# A nanobody against a Dictyobacter PhoU domain-containing protein

Target, a PhoU domain-containing protein from Dictyobacter: MAGSQVAVLRQQIESICFSMNRGLSGLASGTARHTFIVHKHMELQSAQEQLAHVIGDEKSIVTMCEIYERSVVDG

Starting nanobody, numbered sequentially rather than by an antibody scheme: EVQLVESGGGLVQAGGSLRLSCAASGRRPIPVAMGWFRQAPGKERTFVARISHLGLLIYYADSVKGRFTISRDNAKNTVYLQMNSLKPEDTAIYYCAAADYPGGRDWMDYWGQGTQVTVSS

A model of the two together, with the target as the first chain:
């Protein structure tokens, strides 16, 4: 069921990217924005590394970029 | 670990053009974003331009919009900054920067050594 695992991890990355896009557009500079960015960075890193175990490092990073860039363009 | 090496800086007269290059290298240099920042003498480093990995997200500082163009060549892991209609106010050290993960325009994980751009009157 590797395809199902990939789909779940893609949905997780989508959710993180959506949250990041909305949260960053609502925050001014400062400690709160920095803390939010660090936390989202850690969430994305964890999800991307899990995806990399299934599809490899390069493909997982490109997939994350596709999801993130689409989420900003479509949102 | 990503290493960034800038090139293309120099002296140019106002109204002229320069093209900066920044080559990324390292174990697996697939940054999700690359960009340019600049630091004028006695000033803080400020944002100039940023481009996402796929090139769908491109951002410019207001002071350079319409004059500067950022682009990238992923086959060469290189980002470019085409600077046209240069002004003395553009004089600065230009730093290449890259990010491993999304985090806004100012979030960068790696920095180059910088290349000097001097625009004379």
């Amino acid at each position: 069921m590797a395809g199902s695992q990939v789909a779940v991890l893609r949905q997780q990355i989508e959710s993180i990217c959506f949250s990041m896009n909305r949260g960053l557009s609502g925050l001014a500079s400062g400690t709160a924005r920095h803390t939010f960015i660090v936390h989202k960075h850690m969430e994305l890193q964890s999800a991307q590394e899990q995806l990399a175990h299934v599809i490899g490092d390069e493909k997982s990073i490109v997939t994350m970029c596709e999801i993130y860039e689409r989420s900003v363009v479509d949102g | 670990e990503v290493q960034l090496v800038e090139s293309g800086g120099g002296l140019v007269q106002a109204g002229g053009s320069l093209r900066l290059s920044c080559a990324a290298s390292g174990r697996r240099p697939i940054p999700v974003a690359m960009g340019w920042f600049r630091q004028a003498p006695g000033k803080e480093r400020t944002f100039v331009a940023r481009i996402s990995h796929l090139g769908l997200l491109i951002y410019y500082a207001d002071s350079v919009k319409g004059r500067f163009t950022i682009s990238r060549d992923n086959a060469k892991n290189t980002v470019y900054l085409q600077m046209n209609s240069l002004k003395p106010e553009d004089t600065a050290i230009y730093y290449c920067a890259a990010a491993d993960y999304p985090g806004g325009r100012d979030w960068m994980d790696y920095w180059g050594q910088g290349t000097q751009v001097t625009v004379s009157s």

All structures and binding changes described here came from a computational model judging predicted interfaces, and none was measured.

## CDR2 and CDR3 against the target helices

Trial 1 made two mutations in the binder, L56D in CDR2 and Y101R in CDR3. L56 lay against target E69 and formed a backbone hydrogen bond with it. Y101 sat among target H41, L44, Q45 and M64 and was hydrogen-bonded to Q48. The variant ranked far worse than the starting design, which remained the reference, the design on which the next trial was built. The new complex could not be modelled reliably. Putting charges in place of a leucine and a well-surrounded aromatic ring probably cost nonpolar contact, though either mutation could have been responsible.

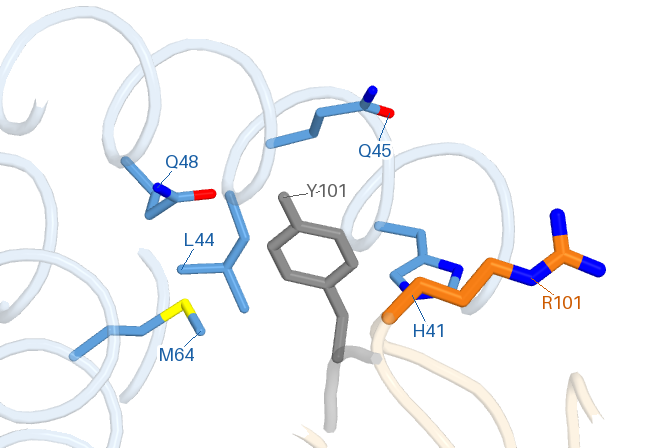
Y101R, overlaid on the earlier pose, with the old side chain in gray, the new one in orange and target H41, L44, Q45, Q48 and M64 in blue. Only one of the repeated predictions is pictured each time, with dashes for its possible hydrogen bonds; only those that persist from model to model count as bonds in the text.

Trial 2 introduced L54Q in CDR2, where the leucine touched target E66 and E69 and made a backbone hydrogen bond to E69. This variant was predicted to bind more tightly and became the reference, so L54Q was carried forward. Q54 kept those interactions and also reached target C65. A polar amide plausibly suited a spot between glutamates better than a purely hydrophobic side chain, although no new hydrogen bond appeared.

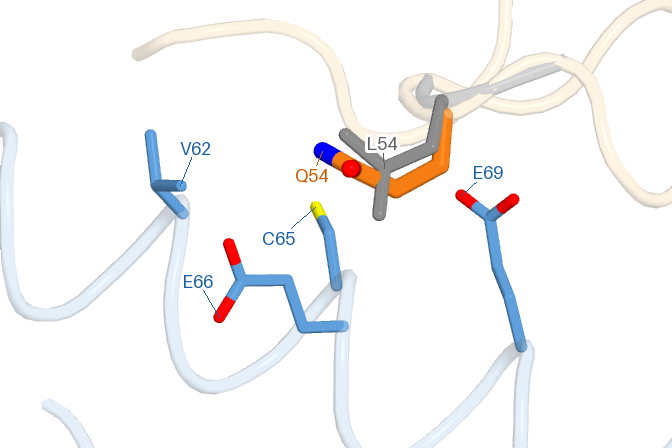
L54Q beside target V62, C65, E66 and E69.

Trial 3 tested W107E in CDR3. The tryptophan rested on target I37, V38 and H41. The mutation was predicted to weaken binding greatly, and no dependable placement of the binder emerged. An indole ring can cover a broad stretch of hydrophobic helix surface, which a smaller, charged glutamate was probably unable to do.

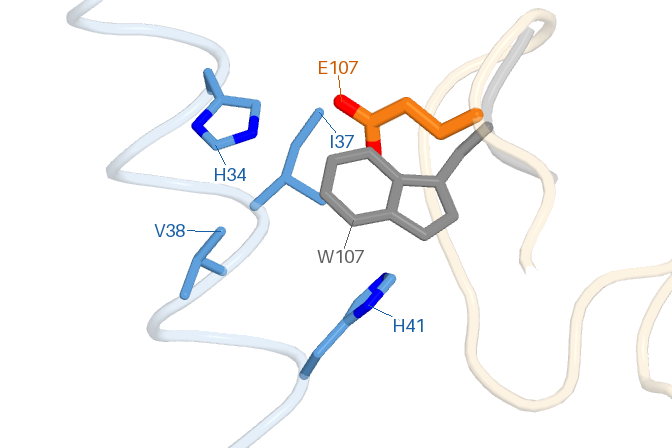
W107E, overlaid on the earlier pose, with target H34, I37, V38 and H41.

## CDR1 and the margins of CDR3

Trial 4 made R28T in CDR1, replacing an arginine that only grazed target E58 and I61. The design ranked lower than the reference. T28 had no lasting contact with the target. Because charges attract without close packing, the arginine may have contributed through its proximity to the acidic target residues D57 and E58.

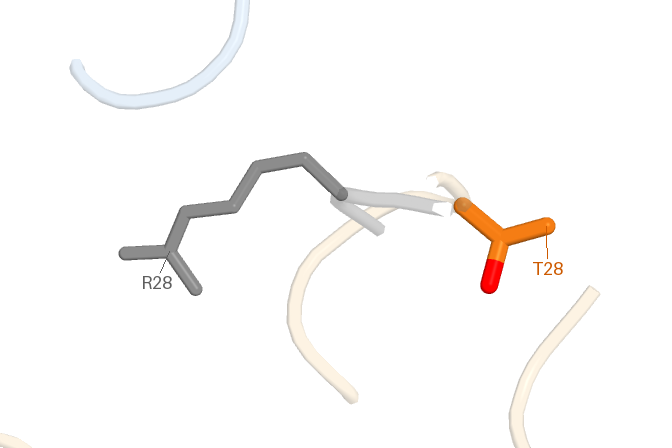
R28T, with the old binder overlaid on the new pose and no target residue near enough to draw.

Trial 5 combined V32I in CDR1 with G103R in CDR3. V32 contacted target C65, while G103 lightly brushed target L24 and I37. Together the mutations were predicted to destabilize the complex severely. The resulting structure was too uncertain for contacts to be read. Both mutations added bulk, so crowding was a reasonable explanation, but it could not be assigned to either site.

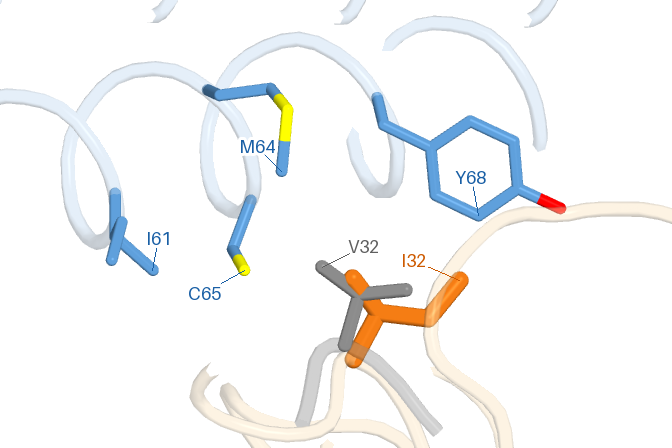
V32I with target I61, M64, C65 and Y68.

Trial 6 examined D109T, at a CDR3 position with no persistent target contact. It ranked worse. The threonine also stayed clear of the target, so the contacts did not explain the result. An indirect effect on the shape of the loop was one possibility.

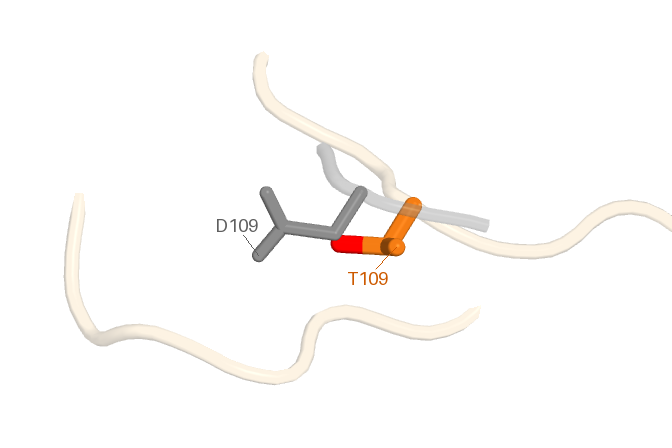
D109T, with no target residue near enough to draw.

## The surfaces around target E69 and E58

Trial 7 placed L57Y in CDR2, where the leucine nestled against target Y68, E69 and V72. The variant was predicted to bind much more weakly, and its position on the target was unresolved. Tyrosine offers plenty of nonpolar surface, but its long, flat ring may have fitted poorly in a space that accommodated a compact, branched leucine.

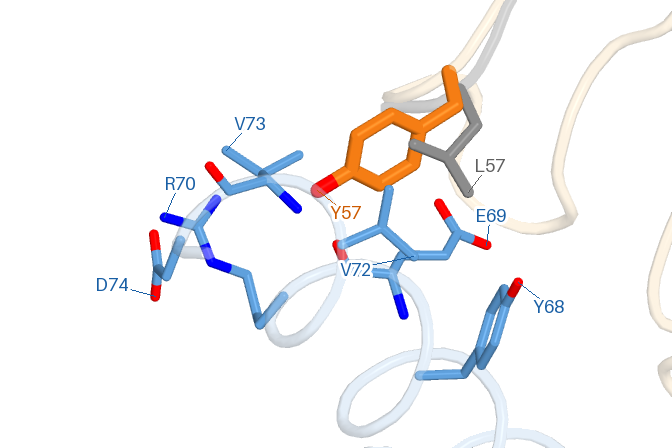
L57Y, overlaid on the earlier pose, with target Y68, E69, V72, V73 and their neighbours.

Trial 8 paired R28S in CDR1 with D100I in CDR3. Both original residues made only glancing contacts, R28 with target E58 and I61, and D100 with target M64. The pair ranked far lower than the reference. S28 made no consistent contact, and I100 still only skimmed M64. Losing the positive charge at position 28 could have contributed, as in trial 4, but these small contact changes did not account for so large a drop.

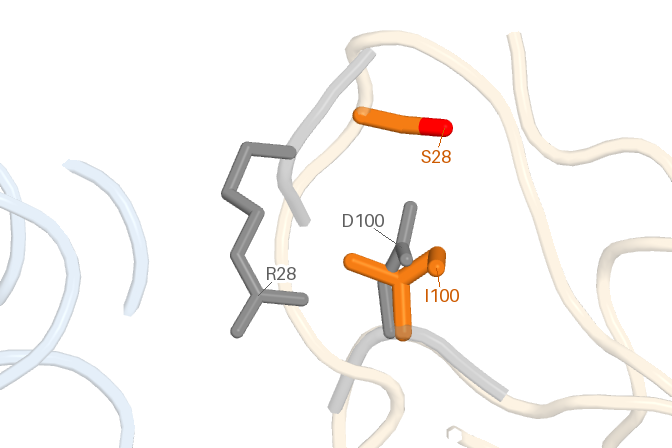
R28S and D100I, with the old binder overlaid on the new pose and no target residue within drawing range.

Trial 9 changed adjacent CDR2 residues with S52T and H53Y. S52 touched target E69 and was hydrogen-bonded to it, while H53 lay on target C65 and made a backbone hydrogen bond to E69. The combination was predicted to weaken binding. Those interactions all survived and Y53 also reached target V62, but binder Q54 lost its contact with C65. The larger side chains may have nudged the loop, so that a contact gained by one residue came at a neighbour's expense.

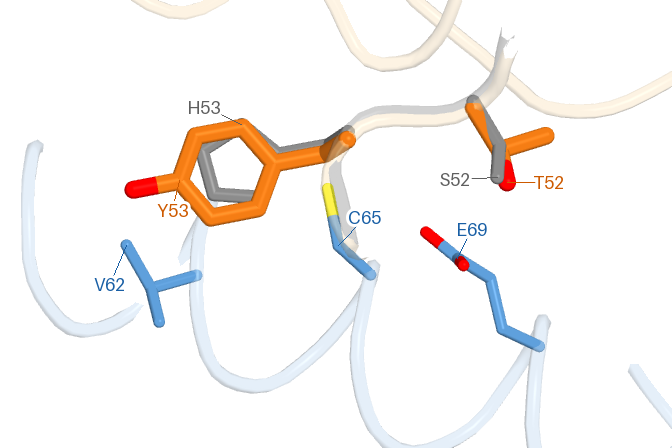
S52T and H53Y with target V62, C65 and E69.

Trial 10 made L57D, at the CDR2 leucine that met target Y68, E69 and V72. The result ranked far worse. Of those partners, the binder's new aspartate kept only V72. Elsewhere, binder I30 lost target E58 and I61, and binder Q54 lost C65. In CDR3, P102 gained contact with target M64, and G103 gained a backbone hydrogen bond to target H41. A carboxylate near E69 was probably repelled, shifting the whole binder. Taken with L57Y, this suggested that the site favored both the shape and the nonpolar character of leucine.

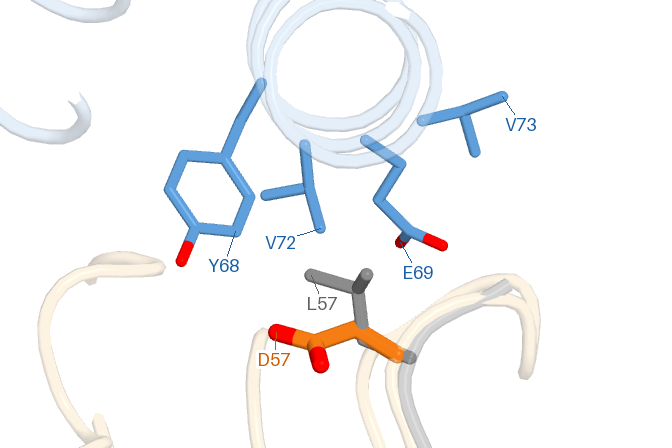
L57D with target Y68, E69, V72 and V73.

Trial 11 brought G55L and L56W into CDR2. G55 had marginal contact with target E69, and L56 lay against target E69 and V73, with a backbone hydrogen bond to E69. Much weaker binding was predicted, with no trustworthy arrangement of the complex. Glycine permits backbone angles that leucine disfavors, and tryptophan needs considerable room, so either mutation might have distorted the loop around E69.

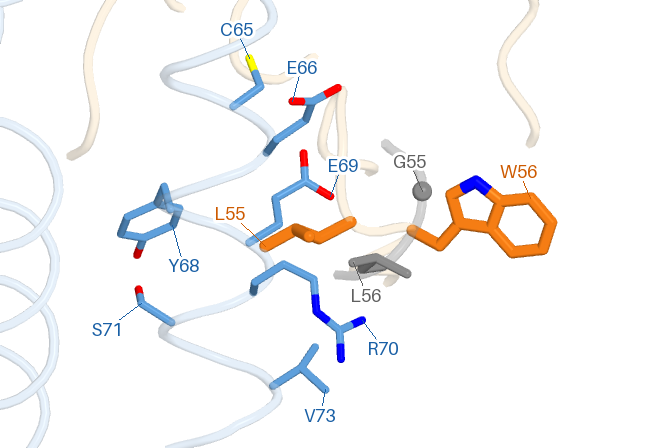
G55L and L56W, overlaid on the earlier pose, with target residues including C65, E66, Y68, E69 and V73.

Trial 12 tried R28M, at the CDR1 arginine on the fringe of target E58 and I61. This design ranked far lower, and M28 formed no stable contact. Methionine keeps much of arginine's length and flexibility without its charge, so the result supported the idea that charge mattered here. The contacts did not show why it fared worse than threonine.

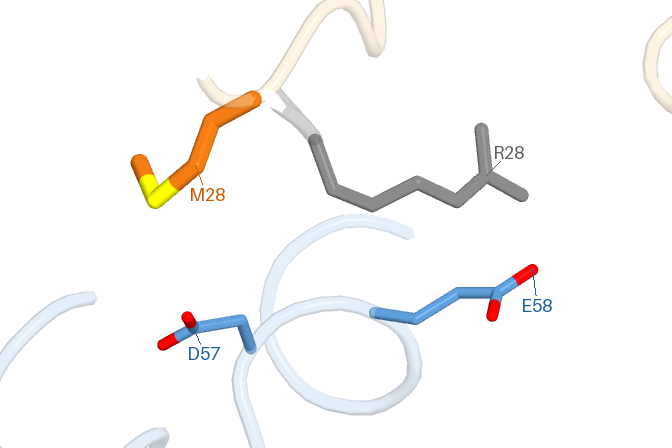
R28M with target D57 and E58.

Trial 13 joined R28E in CDR1 to S52G in CDR2. R28 loosely bordered target E58 and I61, and S52 was hydrogen-bonded to target E69. The mutations were predicted to destabilize the complex greatly, and the binding geometry was left uncertain. E28 would have brought a negative charge toward an acidic patch, while G52 had no hydroxyl to offer E69. Both were plausible costs, and the trial did not separate them.

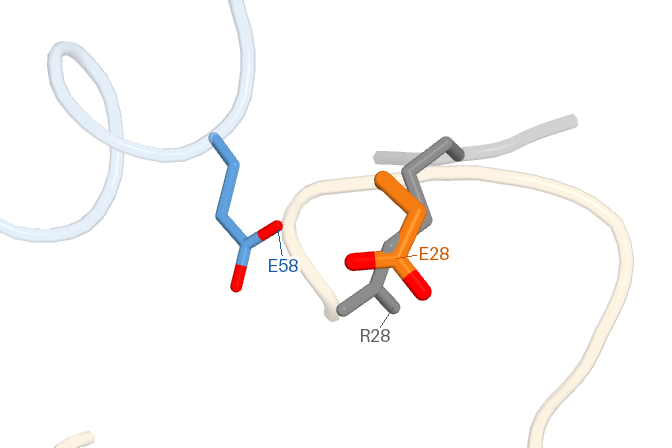
R28E, overlaid on the earlier pose, with target E58.

## The loops facing target L44, Y68 and E69

Trial 14 altered CDR3 with P102Y and G103V. P102 sat against target L44 and Y68, and G103 just reached target L24 and I37. The variant ranked far worse than the reference and gave no reliable set of contacts. Proline restricts the backbone while glycine frees it, and the two often form a tight turn. Replacing both may have changed how the loop presented binder Y101 and W107.

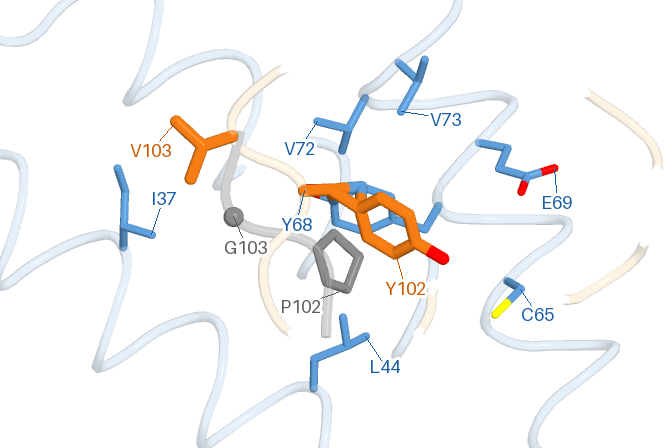
P102Y and G103V with target residues including I37, L44, C65 and Y68.

Trial 15 made P102V and G103R, again replacing the proline on target L44 and Y68 and the glycine near target L24 and I37. This pair was predicted to weaken binding sharply, and the binder could not be placed with confidence. Trials 5, 14 and 15 all replaced G103, which suggested a need for glycine. Each also carried a second mutation, however, so that reading remained tentative.

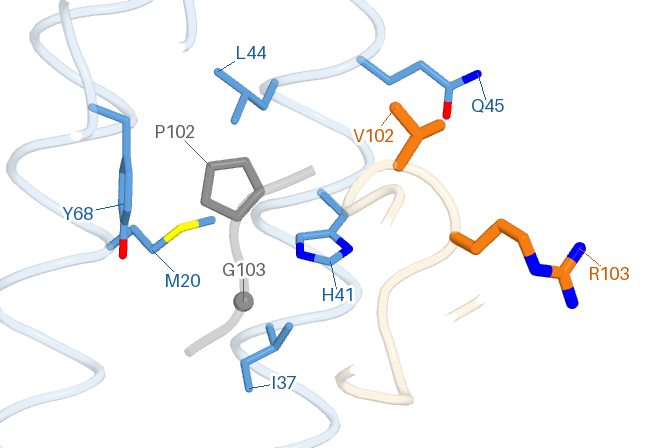
P102V and G103R, overlaid on the earlier pose, with target M20, I37, H41, L44, Q45 and Y68.

Trial 16 introduced S52P in CDR2, at the serine that touched and hydrogen-bonded to target E69. It ranked far lower, without a well-defined complex. Proline has neither a hydroxyl nor a backbone NH, and it constrains the loop. Threonine had kept the hydrogen bond in a variant that lost less ground than those with glycine or proline, consistent with a role for the hydroxyl.

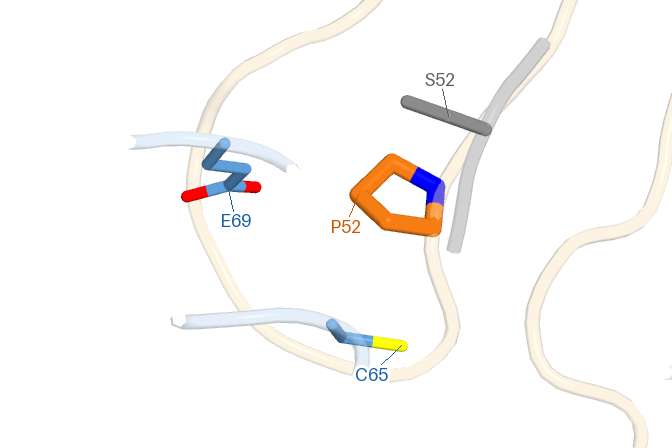
S52P with target C65 and E69.

## CDR1 beside target E58, I61 and C65

Trial 17 tested I30P in CDR1, where the isoleucine leaned on target E58 and I61. The variant was predicted to bind far more weakly. P30 retained E58 but lost I61, and binder P29 picked up target D57. The effects reached CDR3, where Y101 switched its hydrogen bond from target Q48 to Q45 and lost M64, and W107 lost target I37. The short, rigid proline probably gave up hydrophobic contact and altered how the binder was seated.

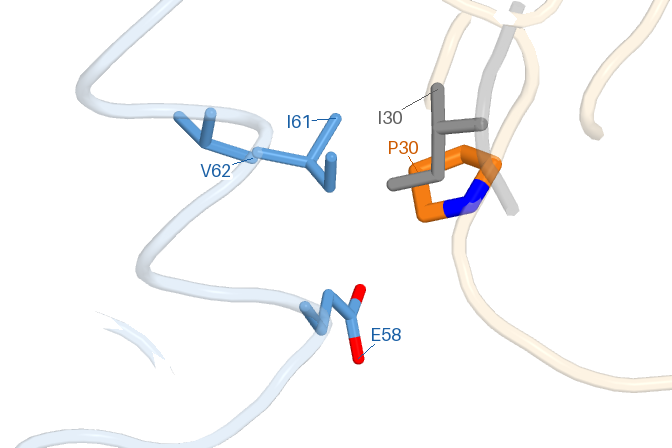
I30P with target E58, I61 and V62.

Trial 18 combined I30F and V32A in CDR1. I30 contacted target E58 and I61, and V32 contacted target C65. The pair was predicted to strengthen binding, and this design became the reference. F30 kept E58 and I61 and extended to target D57, while A32 only brushed target M64, C65 and E69. Binder R28 gained a hydrogen bond to target Q48, and binder P102 gained contact with M64. A broader side chain at 30 and a smaller one at 32 may have let the loops settle more closely, but neither mutation was tested alone.

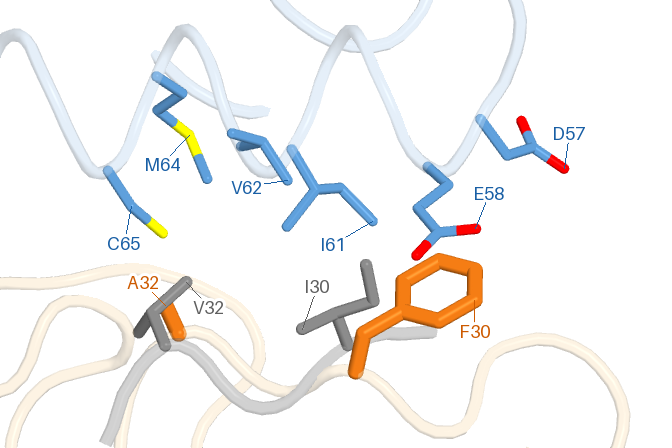
I30F and V32A with target D57, E58, I61, V62, M64 and C65.

## The interface as a whole

The best design overall carried I30F, V32A and L54Q. It ranked far better than the starting nanobody, and its interface was predicted with confidence.

Final sequence: EVQLVESGGGLVQAGGSLRLSCAASGRRPFPAAMGWFRQAPGKERTFVARISHQGLLIYYADSVKGRFTISRDNAKNTVYLQMNSLKPEDTAIYYCAAADYPGGRDWMDYWGQGTQVTVSS

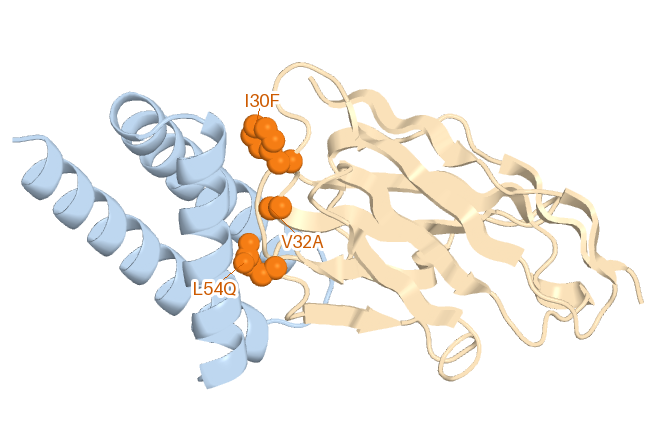
The whole final complex, with the target in pale blue, the binder in pale orange and the side chains changed by I30F, V32A and L54Q as orange spheres.

The predictions favored a CDR2 that surrounded target E69, with a small hydroxyl side chain at binder position 52 and backbone hydrogen bonds from positions 53 to 56. Polar glutamine was preferred to leucine at 54, beside target E66 and E69. Leucine was preferred at binder position 57, against target Y68 and V72, over both an aromatic and an acidic replacement.

In CDR3, the favored designs kept aromatic Y101 among target H41, L44, Q45, Q48 and M64, and W107 across target H34, I37, V38 and H41, with P102 and G103 between them. In CDR1, the predictions favored positively charged R28 near target Q48 and D57, and a large hydrophobic residue at 30 paired with a small one at 32.

They argued against acidic side chains at binder positions 57 and 107, proline at 30 or 52, and removal of R28 or D109, even though those two made little or no direct contact when tested. On the less certain evidence of paired mutations, they also disfavored charges at 56 and 101 and added bulk at G55, L56, P102 and G103.